Scientist: The target is a bacterial carrier domain-containing protein: MTEVSNWLLSWFEQRGPVPGTTLEEKLQINYFESGLIDSMGVIELIAGVEDHFDIRFTERHFQERRFSFIGGLSEIIIQILQGEEGTNGVE
The starting design is a 91-residue minibinder: EEEAEEEEDEEEEIEELENRLNAAEILLYRLASAQRRFARMLAEDQDEGGPEEAERIERRLERFRRIRKLLLSVIRQLRELLKEAKERRAQ

This is the structural model for those sequences.
């Protein structure tokens, strides 16, 4: 969980300072609308995540509102890695 | 308050769909920009890079094509949902 979030934040930090003083503040950033990264950056983020974590985002993931937030994107990645897409109600 | 609540739910649904559609359309636009940049890099690579750089660029382009296909499907579905929601409101 934190591993995915830390990887994402590190990815953004390589491109410029990420606003916020706490992890929680940074995770609530909407990287899609904030101007934190440019148009090429968003697409490279998606492709980079898929390459790094060896996952494939589905149509449903792209439709989720949380996909545009650093924390929400982290949650989606974690769920894919755990295989918990919907029907897996594992606590 | 009870009848107003249903009308507010319809407006919230439409607003949410519009936000999600706008986000997906921005992603698609940014994807097109990334594809053009990487295609140009590949064409110019015959001067500078070797086969390993060309392979890296080609792998990235393949990833972009897959993501574009998913985004187009998402956008089509969101447009349909939005049209239906607006038609319900208009009645």
């Amino acid at each position: 969980m934190t591993e995915v979030s830390n990887w994402l934040l590190s990815w953004f930090e390589q491109r410029g300072p990420v606003p916020g003083t706490t992890l929680e503040e940074k995770l609530q950033i909407n990287y899609f609308e904030s101007g934190l990264i440019d148009s090429m950056g968003v697409i490279e983020l998606i492709a980079g995540v898929e390459d790094h974590f060896d996952i494939r985002f589905t149509e449903r993931h792209f439709q989720e509102r949380r996909f545009s937030f650093i924390g929400g994107l982290s949650e989606i990645i974690i769920q894919i890695l755990q295989g918990e897409e919907g029907t897996n109600g594992v606590e | 308050e009870e009848e107003a609540e249903e009308e507010e739910d319809e407006e919230e649904e439409i607003e949410e769909l519009e936000n999600r559609l706008n986000a997906a359309e921005i992603l698609l636009y940014r994807l097109a920009s990334a594809q053009r940049r990487f295609a140009r890099m590949l064409a110019e690579d015959q001067d500078e890079g070797g086969p390993e750089e060309a392979e890296r660029i080609e792998r990235r382009l393949e990833r972009f094509r897959r993501i574009r296909k998913l985004l187009l499907s998402v956008i089509r579905q969101l447009r349909e949902l939005l049209k239906e929601a607006k038609e319900r409101r208009a009645q």
Which site are we looking at?

Colleague: A mostly helical face of the target, where Phe32, Ile43, Ile46 and Phe62 lie among charged residues such as Glu44, Glu50 and Arg60. The starting binder has no reliably predicted position there. All structures and binding outcomes here are computed, not measured.

Scientist: Take A85N, in the binder's second helix, with no contacts to go on. Does this variant bind less well than the start?

Colleague: No, it is predicted to do about as well. It still finds no dependable pose, so the start remains the working design.

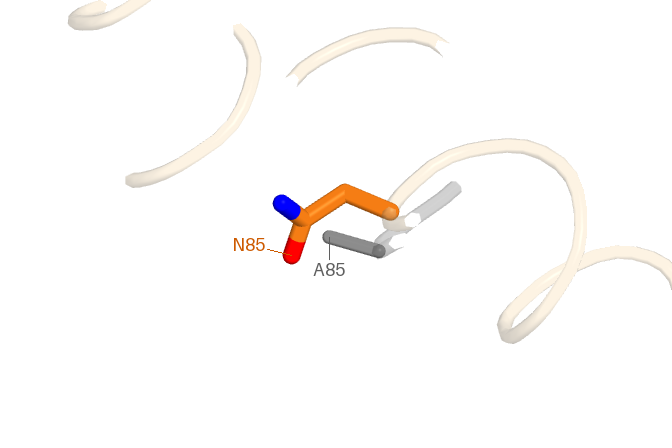
A85N, with no target residue close enough to draw; close-ups show old side chains in gray, new ones in orange and target residues in blue. The close-ups each come from a single predicted structure, whose polar contacts are dashed; the discussion ignores those that don't recur across predictions.

Scientist: What happens when the binder carries A23F in helix 1 and E62A in helix 2, neither position having an established contact?

Colleague: Predicted binding improves, and both swaps enter the working design. Phe23 rests against the target's Phe32, while Ala62 touches nothing consistently. An aromatic anchor is a plausible reason, but the swaps' effects aren't separated.

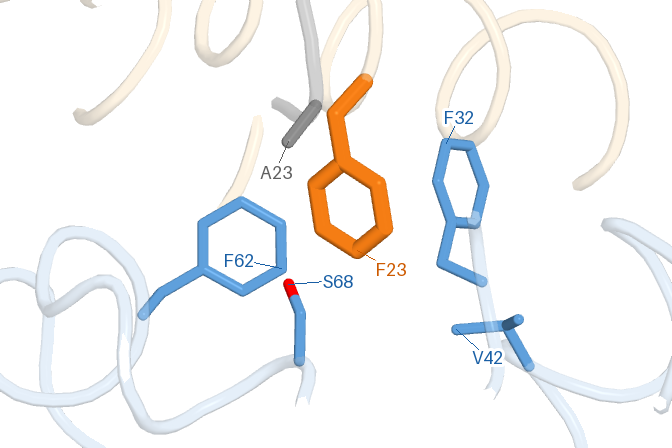
A23F with target Phe32, Val42, Phe62 and Ser68.

Scientist: Next are E16G and I67A together. Binder Glu16 forms a salt bridge with target Arg65, and binder Ile67 lies against target Ile46. Is this a gain-of-binding variant?

Colleague: No, the predicted loss is large, and the pose becomes uncertain. Removing either the charge pair or the hydrophobic contact could be responsible.

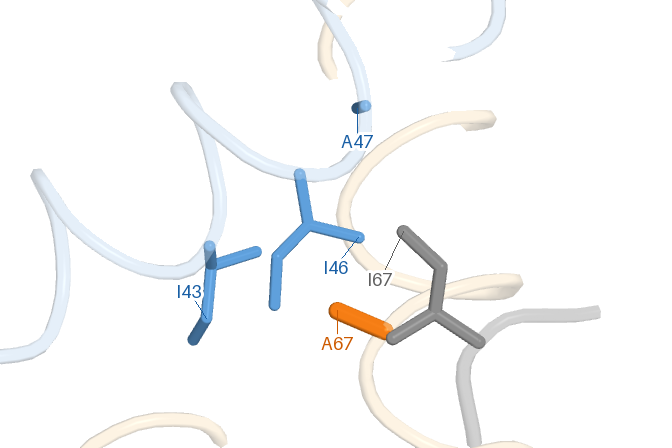
I67A with target Ile43, Ile46 and Ala47.

Scientist: Met41, in binder helix 1, has no regular partner on the target. Does M41K bind less well than the working design?

Colleague: No, modelled binding is about equal. Lysine finds no partner either, which probably explains the indifference. Methionine stays.

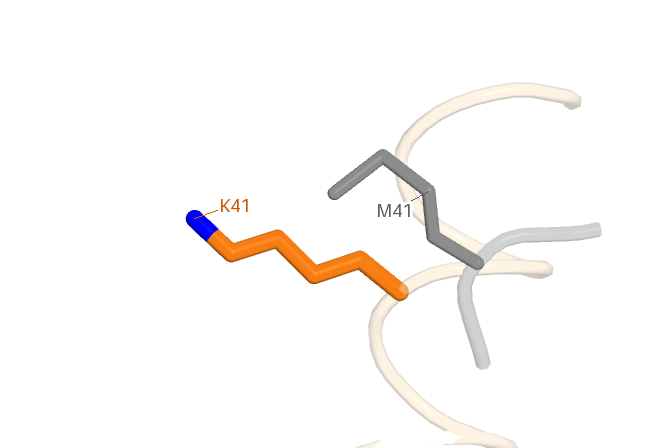
M41K, with no target residue within drawing range.

Scientist: What happens with E16G alone, at the binder residue paired with target Arg65?

Colleague: Binding is expected to stay level, so the working design keeps Glu16. Glycine makes no lasting contact, suggesting that bridge is dispensable. That points to I67A in the earlier loss, alone or in combination.

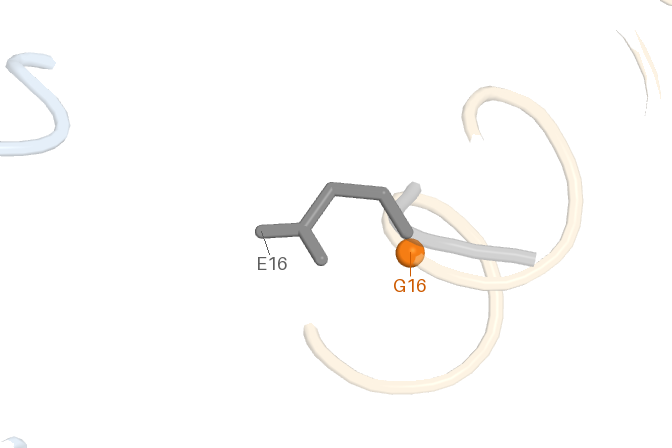
E16G, with the old binder laid onto the new pose and no target residue close enough to draw.

Scientist: Binder Val74, in helix 2, sits against target Glu59, Phe62 and Gln63. Should V74G count as a gain?

Colleague: Yes, a large predicted gain, and it is carried forward. Gly74 only grazes target Glu59 and Gln63, and the pose shifts. Binder Glu16 switches its salt bridge from target Arg65 to target Arg60, which binder Arg20 now also touches. Glycine usually destabilizes helices, but removing the branched side chain may let this one seat better.

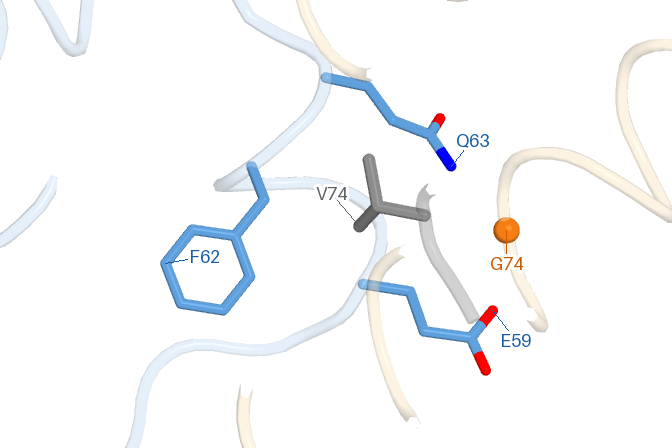
V74G with target Glu59, Phe62 and Gln63.

Scientist: Now R20L with L31Y, both in helix 1. Binder Arg20 lies along target Arg60, despite their like charges, and hydrogen-bonds to target Gln63. Binder Leu31 meets target Ile43. Is binding weaker?

Colleague: Yes, much weaker in the prediction. Leu20 merely brushes target Gln63 and Arg65, while Tyr31 reaches target Ile43 and Ile46. Binder Glu16 loses its bridge, and binder Phe23 leaves target Phe62 and Gln63. Either swap could be the cause.

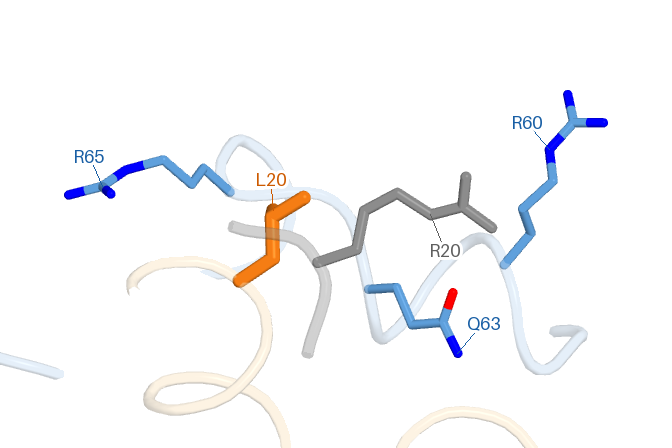
R20L with target Arg60, Gln63 and Arg65.

Scientist: Binder Asn19 has no steady contact, and binder Leu70 leans on target Glu59. What happens with N19Y plus L70E?

Colleague: Computed binding deteriorates. Tyr19 hydrogen-bonds to target Glu33 and touches target Arg65. Glu70 reaches target Thr58 and Phe62 and bonds to the backbone of target Glu59, but brings the two acids close. Binder Glu16 and Arg20 both leave target Arg60. Repulsion may contribute, though neither swap is isolated.

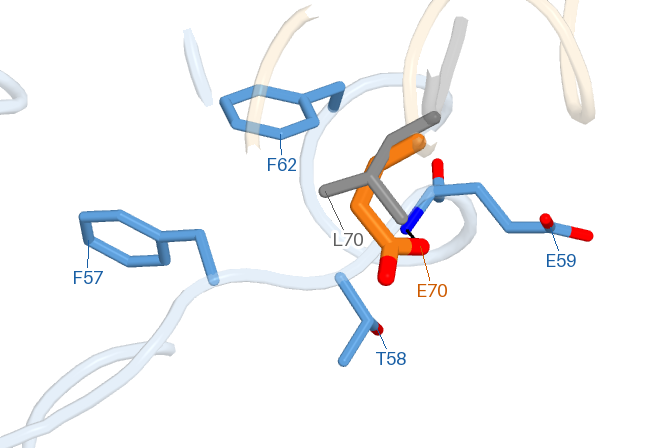
L70E with target Phe57, Thr58, Glu59 and Phe62.

Scientist: Binder Arg66, in helix 2, makes a salt bridge with target Glu50. Is R66W a gain-of-binding variant?

Colleague: No, predicted binding falls sharply, and no trustworthy pose remains. Tryptophan cannot supply the charge pair, and its rigid bulk may fit poorly here.

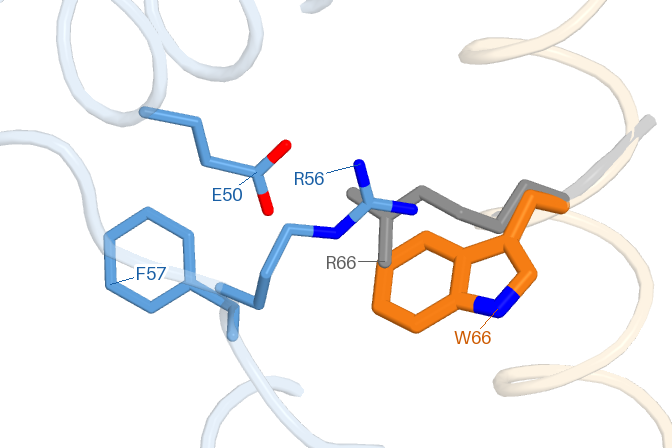
R66W with target Glu50, Arg56 and Phe57.

Scientist: Back to binder Arg20, which contacts target Arg60 and Gln63. Does R20H bind less well?

Colleague: Yes, far less well in the model. Histidine touches target Gln63 without the hydrogen bond, and binder Glu16 loses its bridge to target Arg60. The ring is probably too short to stand in for arginine.

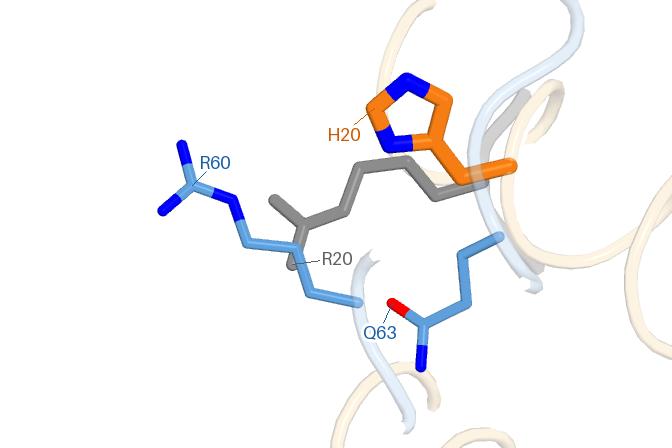
R20H with target Arg60 and Gln63.

Scientist: And what happens if that same arginine becomes glutamine, R20Q?

Colleague: Predicted binding declines, though less severely. Gln20 scarcely reaches target Gln63, and the binder's Glu16 bridge goes again. Leucine, histidine and glutamine all lose that bridge and the hydrogen bond, so arginine's reach and polar tip seem to outweigh the nearby like charge.

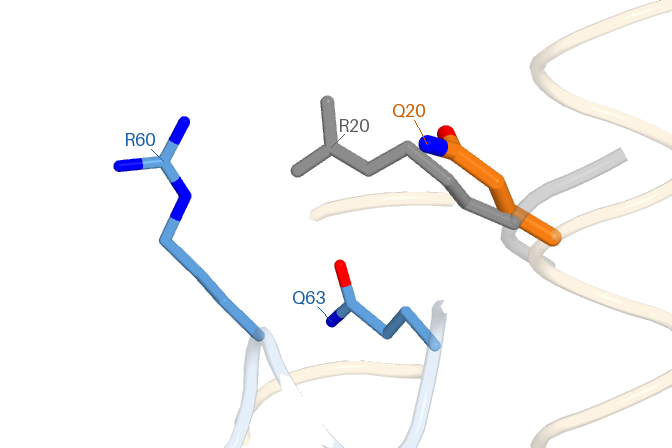
R20Q with target Arg60 and Gln63.

Scientist: Binder Ala24, in helix 1, just skims target Phe62 and Gln63. Should A24Y be considered a gain?

Colleague: No, it brings a large predicted loss. Tyrosine meets target Phe32 and bonds to the backbone of target Phe62, but the binder shifts, and its Glu16 and Arg20 part from target Arg60. There is apparently too little room for a ring in the previous pose.

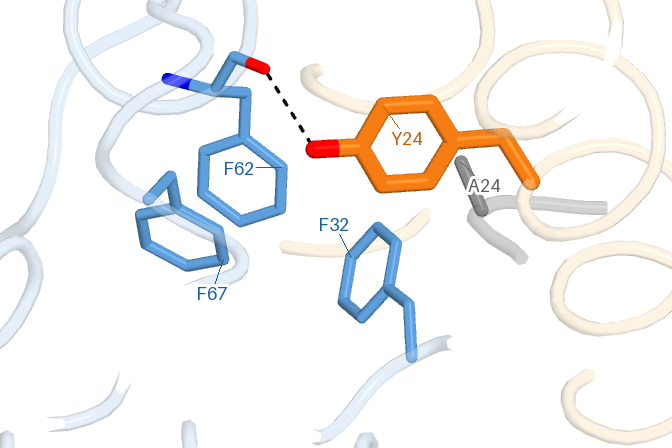
A24Y with target Phe32, Phe62 and Phe67, the old binder laid onto the new pose.

Scientist: The binder's own Arg60, in helix 2, forms a salt bridge with target Glu44. Does R60L bind less well?

Colleague: No, it is predicted to bind better and becomes the working design. Leucine lies against target Glu44. Binder Arg30 and Leu31 gain target Val42, and binder Ser33 hydrogen-bonds to target Ser39, although binder Ala34 loses target Met40. A compact nonpolar side chain may let the neighbouring helix settle more favorably.

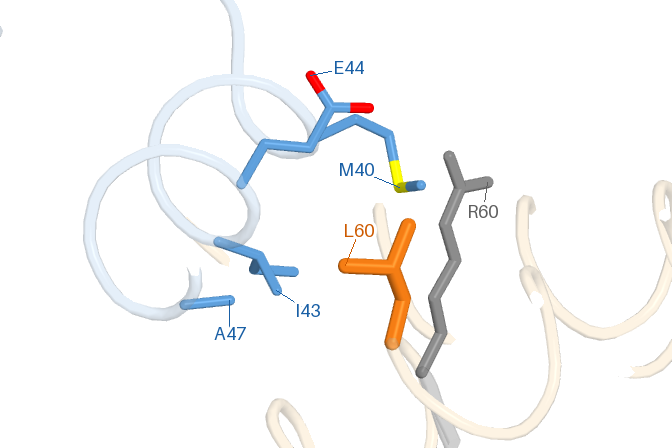
Binder R60L with target Met40, Ile43, Glu44 and Ala47.

Scientist: What happens with S33D, at the binder serine now bonded to target Ser39?

Colleague: Modelled binding improves, and the swap is kept. Aspartate retains the hydrogen bond and fits more snugly against target Ser39. Binder Leu31, Ala34 and Phe38 pick up target Ile46, Met40 and Glu44 respectively, while binder Arg30 and Met41 give up some contacts. A carboxylate is a good acceptor for a hydroxyl, which may steady this end.

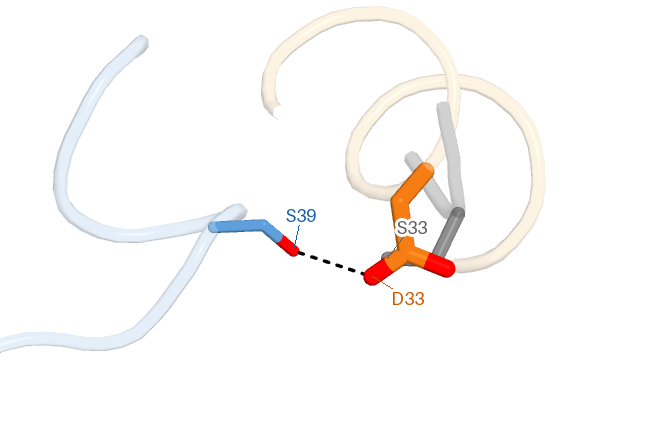
S33D with target Ser39.

Scientist: Binder Ile67 now touches target Ile46 and Phe62. Is I67Y a gain-of-binding variant?

Colleague: No, it is computed to be neutral, so isoleucine stays. Tyrosine keeps both contacts and adds a hydrogen bond to target Glu50. Given the earlier alanine variant, hydrophobic bulk here seems to matter more than an extra bond.

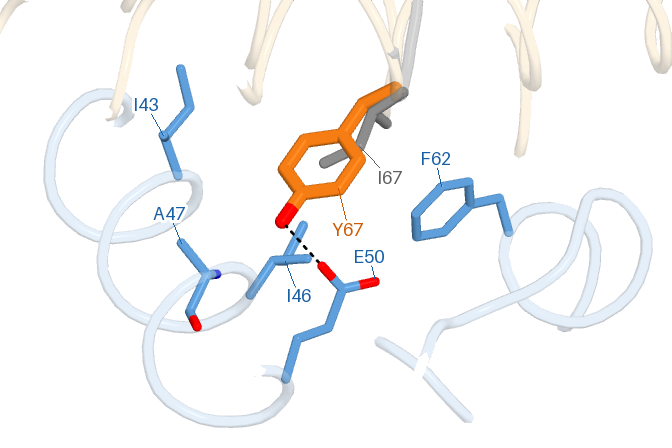
I67Y with target Ile43, Ile46, Ala47, Glu50 and Phe62.

Scientist: Binder Leu81, late in helix 2, has no stable target contact. Does L81K bind less well?

Colleague: No, predicted binding is about the same, and leucine stays. Lysine also goes unpartnered, as might be expected outside the interface. New hydrogen bonds elsewhere, from binder Arg37 to target Ser39 and binder Gln77 to target Glu59, bring no evident benefit.

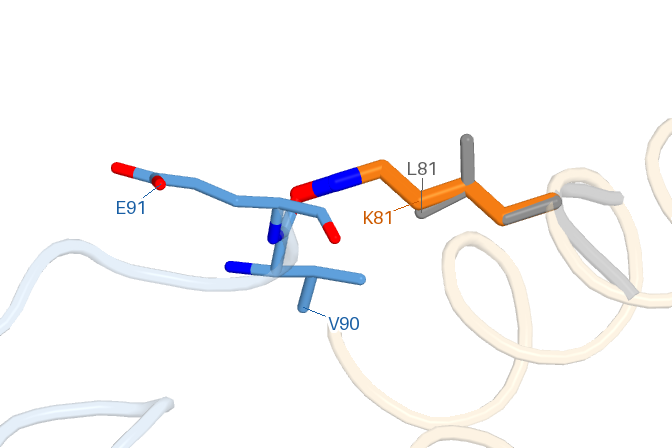
L81K with target Val90 and Glu91.

Scientist: Binder Leu78, in helix 2, rests on target Gln63. What happens with L78Y?

Colleague: Binding is expected to deteriorate. Tyrosine still touches target Gln63, but binder Glu16 and Arg20 lose target Arg60. The larger ring may disturb that corner, though its own contacts don't explain the loss.

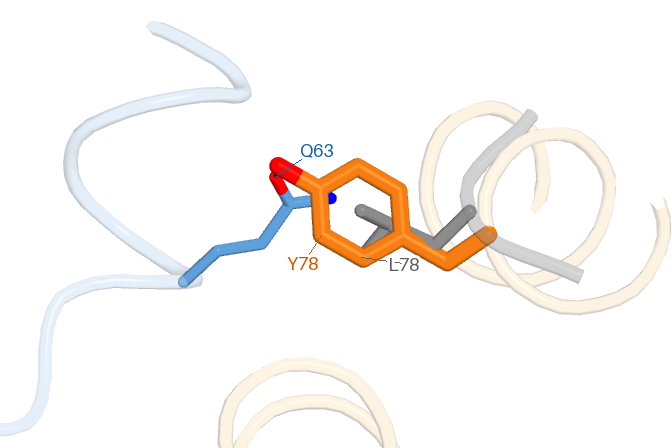
L78Y with target Gln63.

Scientist: Which design comes out best overall?

Colleague: The one carrying A23F, S33D, R60L, E62A and V74G. Its modelled interface is confident, and its predicted binding far exceeds that of the start: EEEAEEEEDEEEEIEELENRLNFAEILLYRLADAQRRFARMLAEDQDEGGPEEAERIERLLARFRRIRKLLLSGIRQLRELLKEAKERRAQ

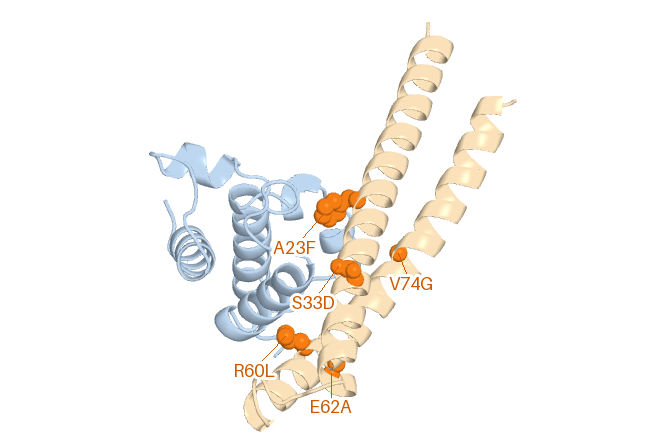
The final complex, with the target pale blue, the binder pale orange and side chains that differ from the start as orange spheres.

Scientist: So what does this target want from a binder?

Colleague: The predictions favor a hydrophobic centre. Binder Phe23 and Leu27 cover target Phe32 and Phe62, binder Leu31 and Ile67 meet target Ile46, and binder Leu70 and Leu71 also contact target Phe62. Tyrosine is tolerated at binder position 67, and leucine is preferred to arginine at 60.

Around that centre, they favor specific polar partners: binder Arg20 for target Gln63, binder Asp33 for target Ser39 and binder Arg66 for target Glu50. Binder Arg56 and Arg63 add salt bridges to target acids, though neither is varied.

Small residues suit binder positions 24 and 74, while lysine at 41 or 81 changes little. The predictions argue against replacing binder Arg20 or Arg66, against tyrosine at 24 or 78 and, less certainly, against alanine at 67 or an acid at 70. Extra contacts alone are a poor guide, since a swap can add them locally while displacing useful ones elsewhere.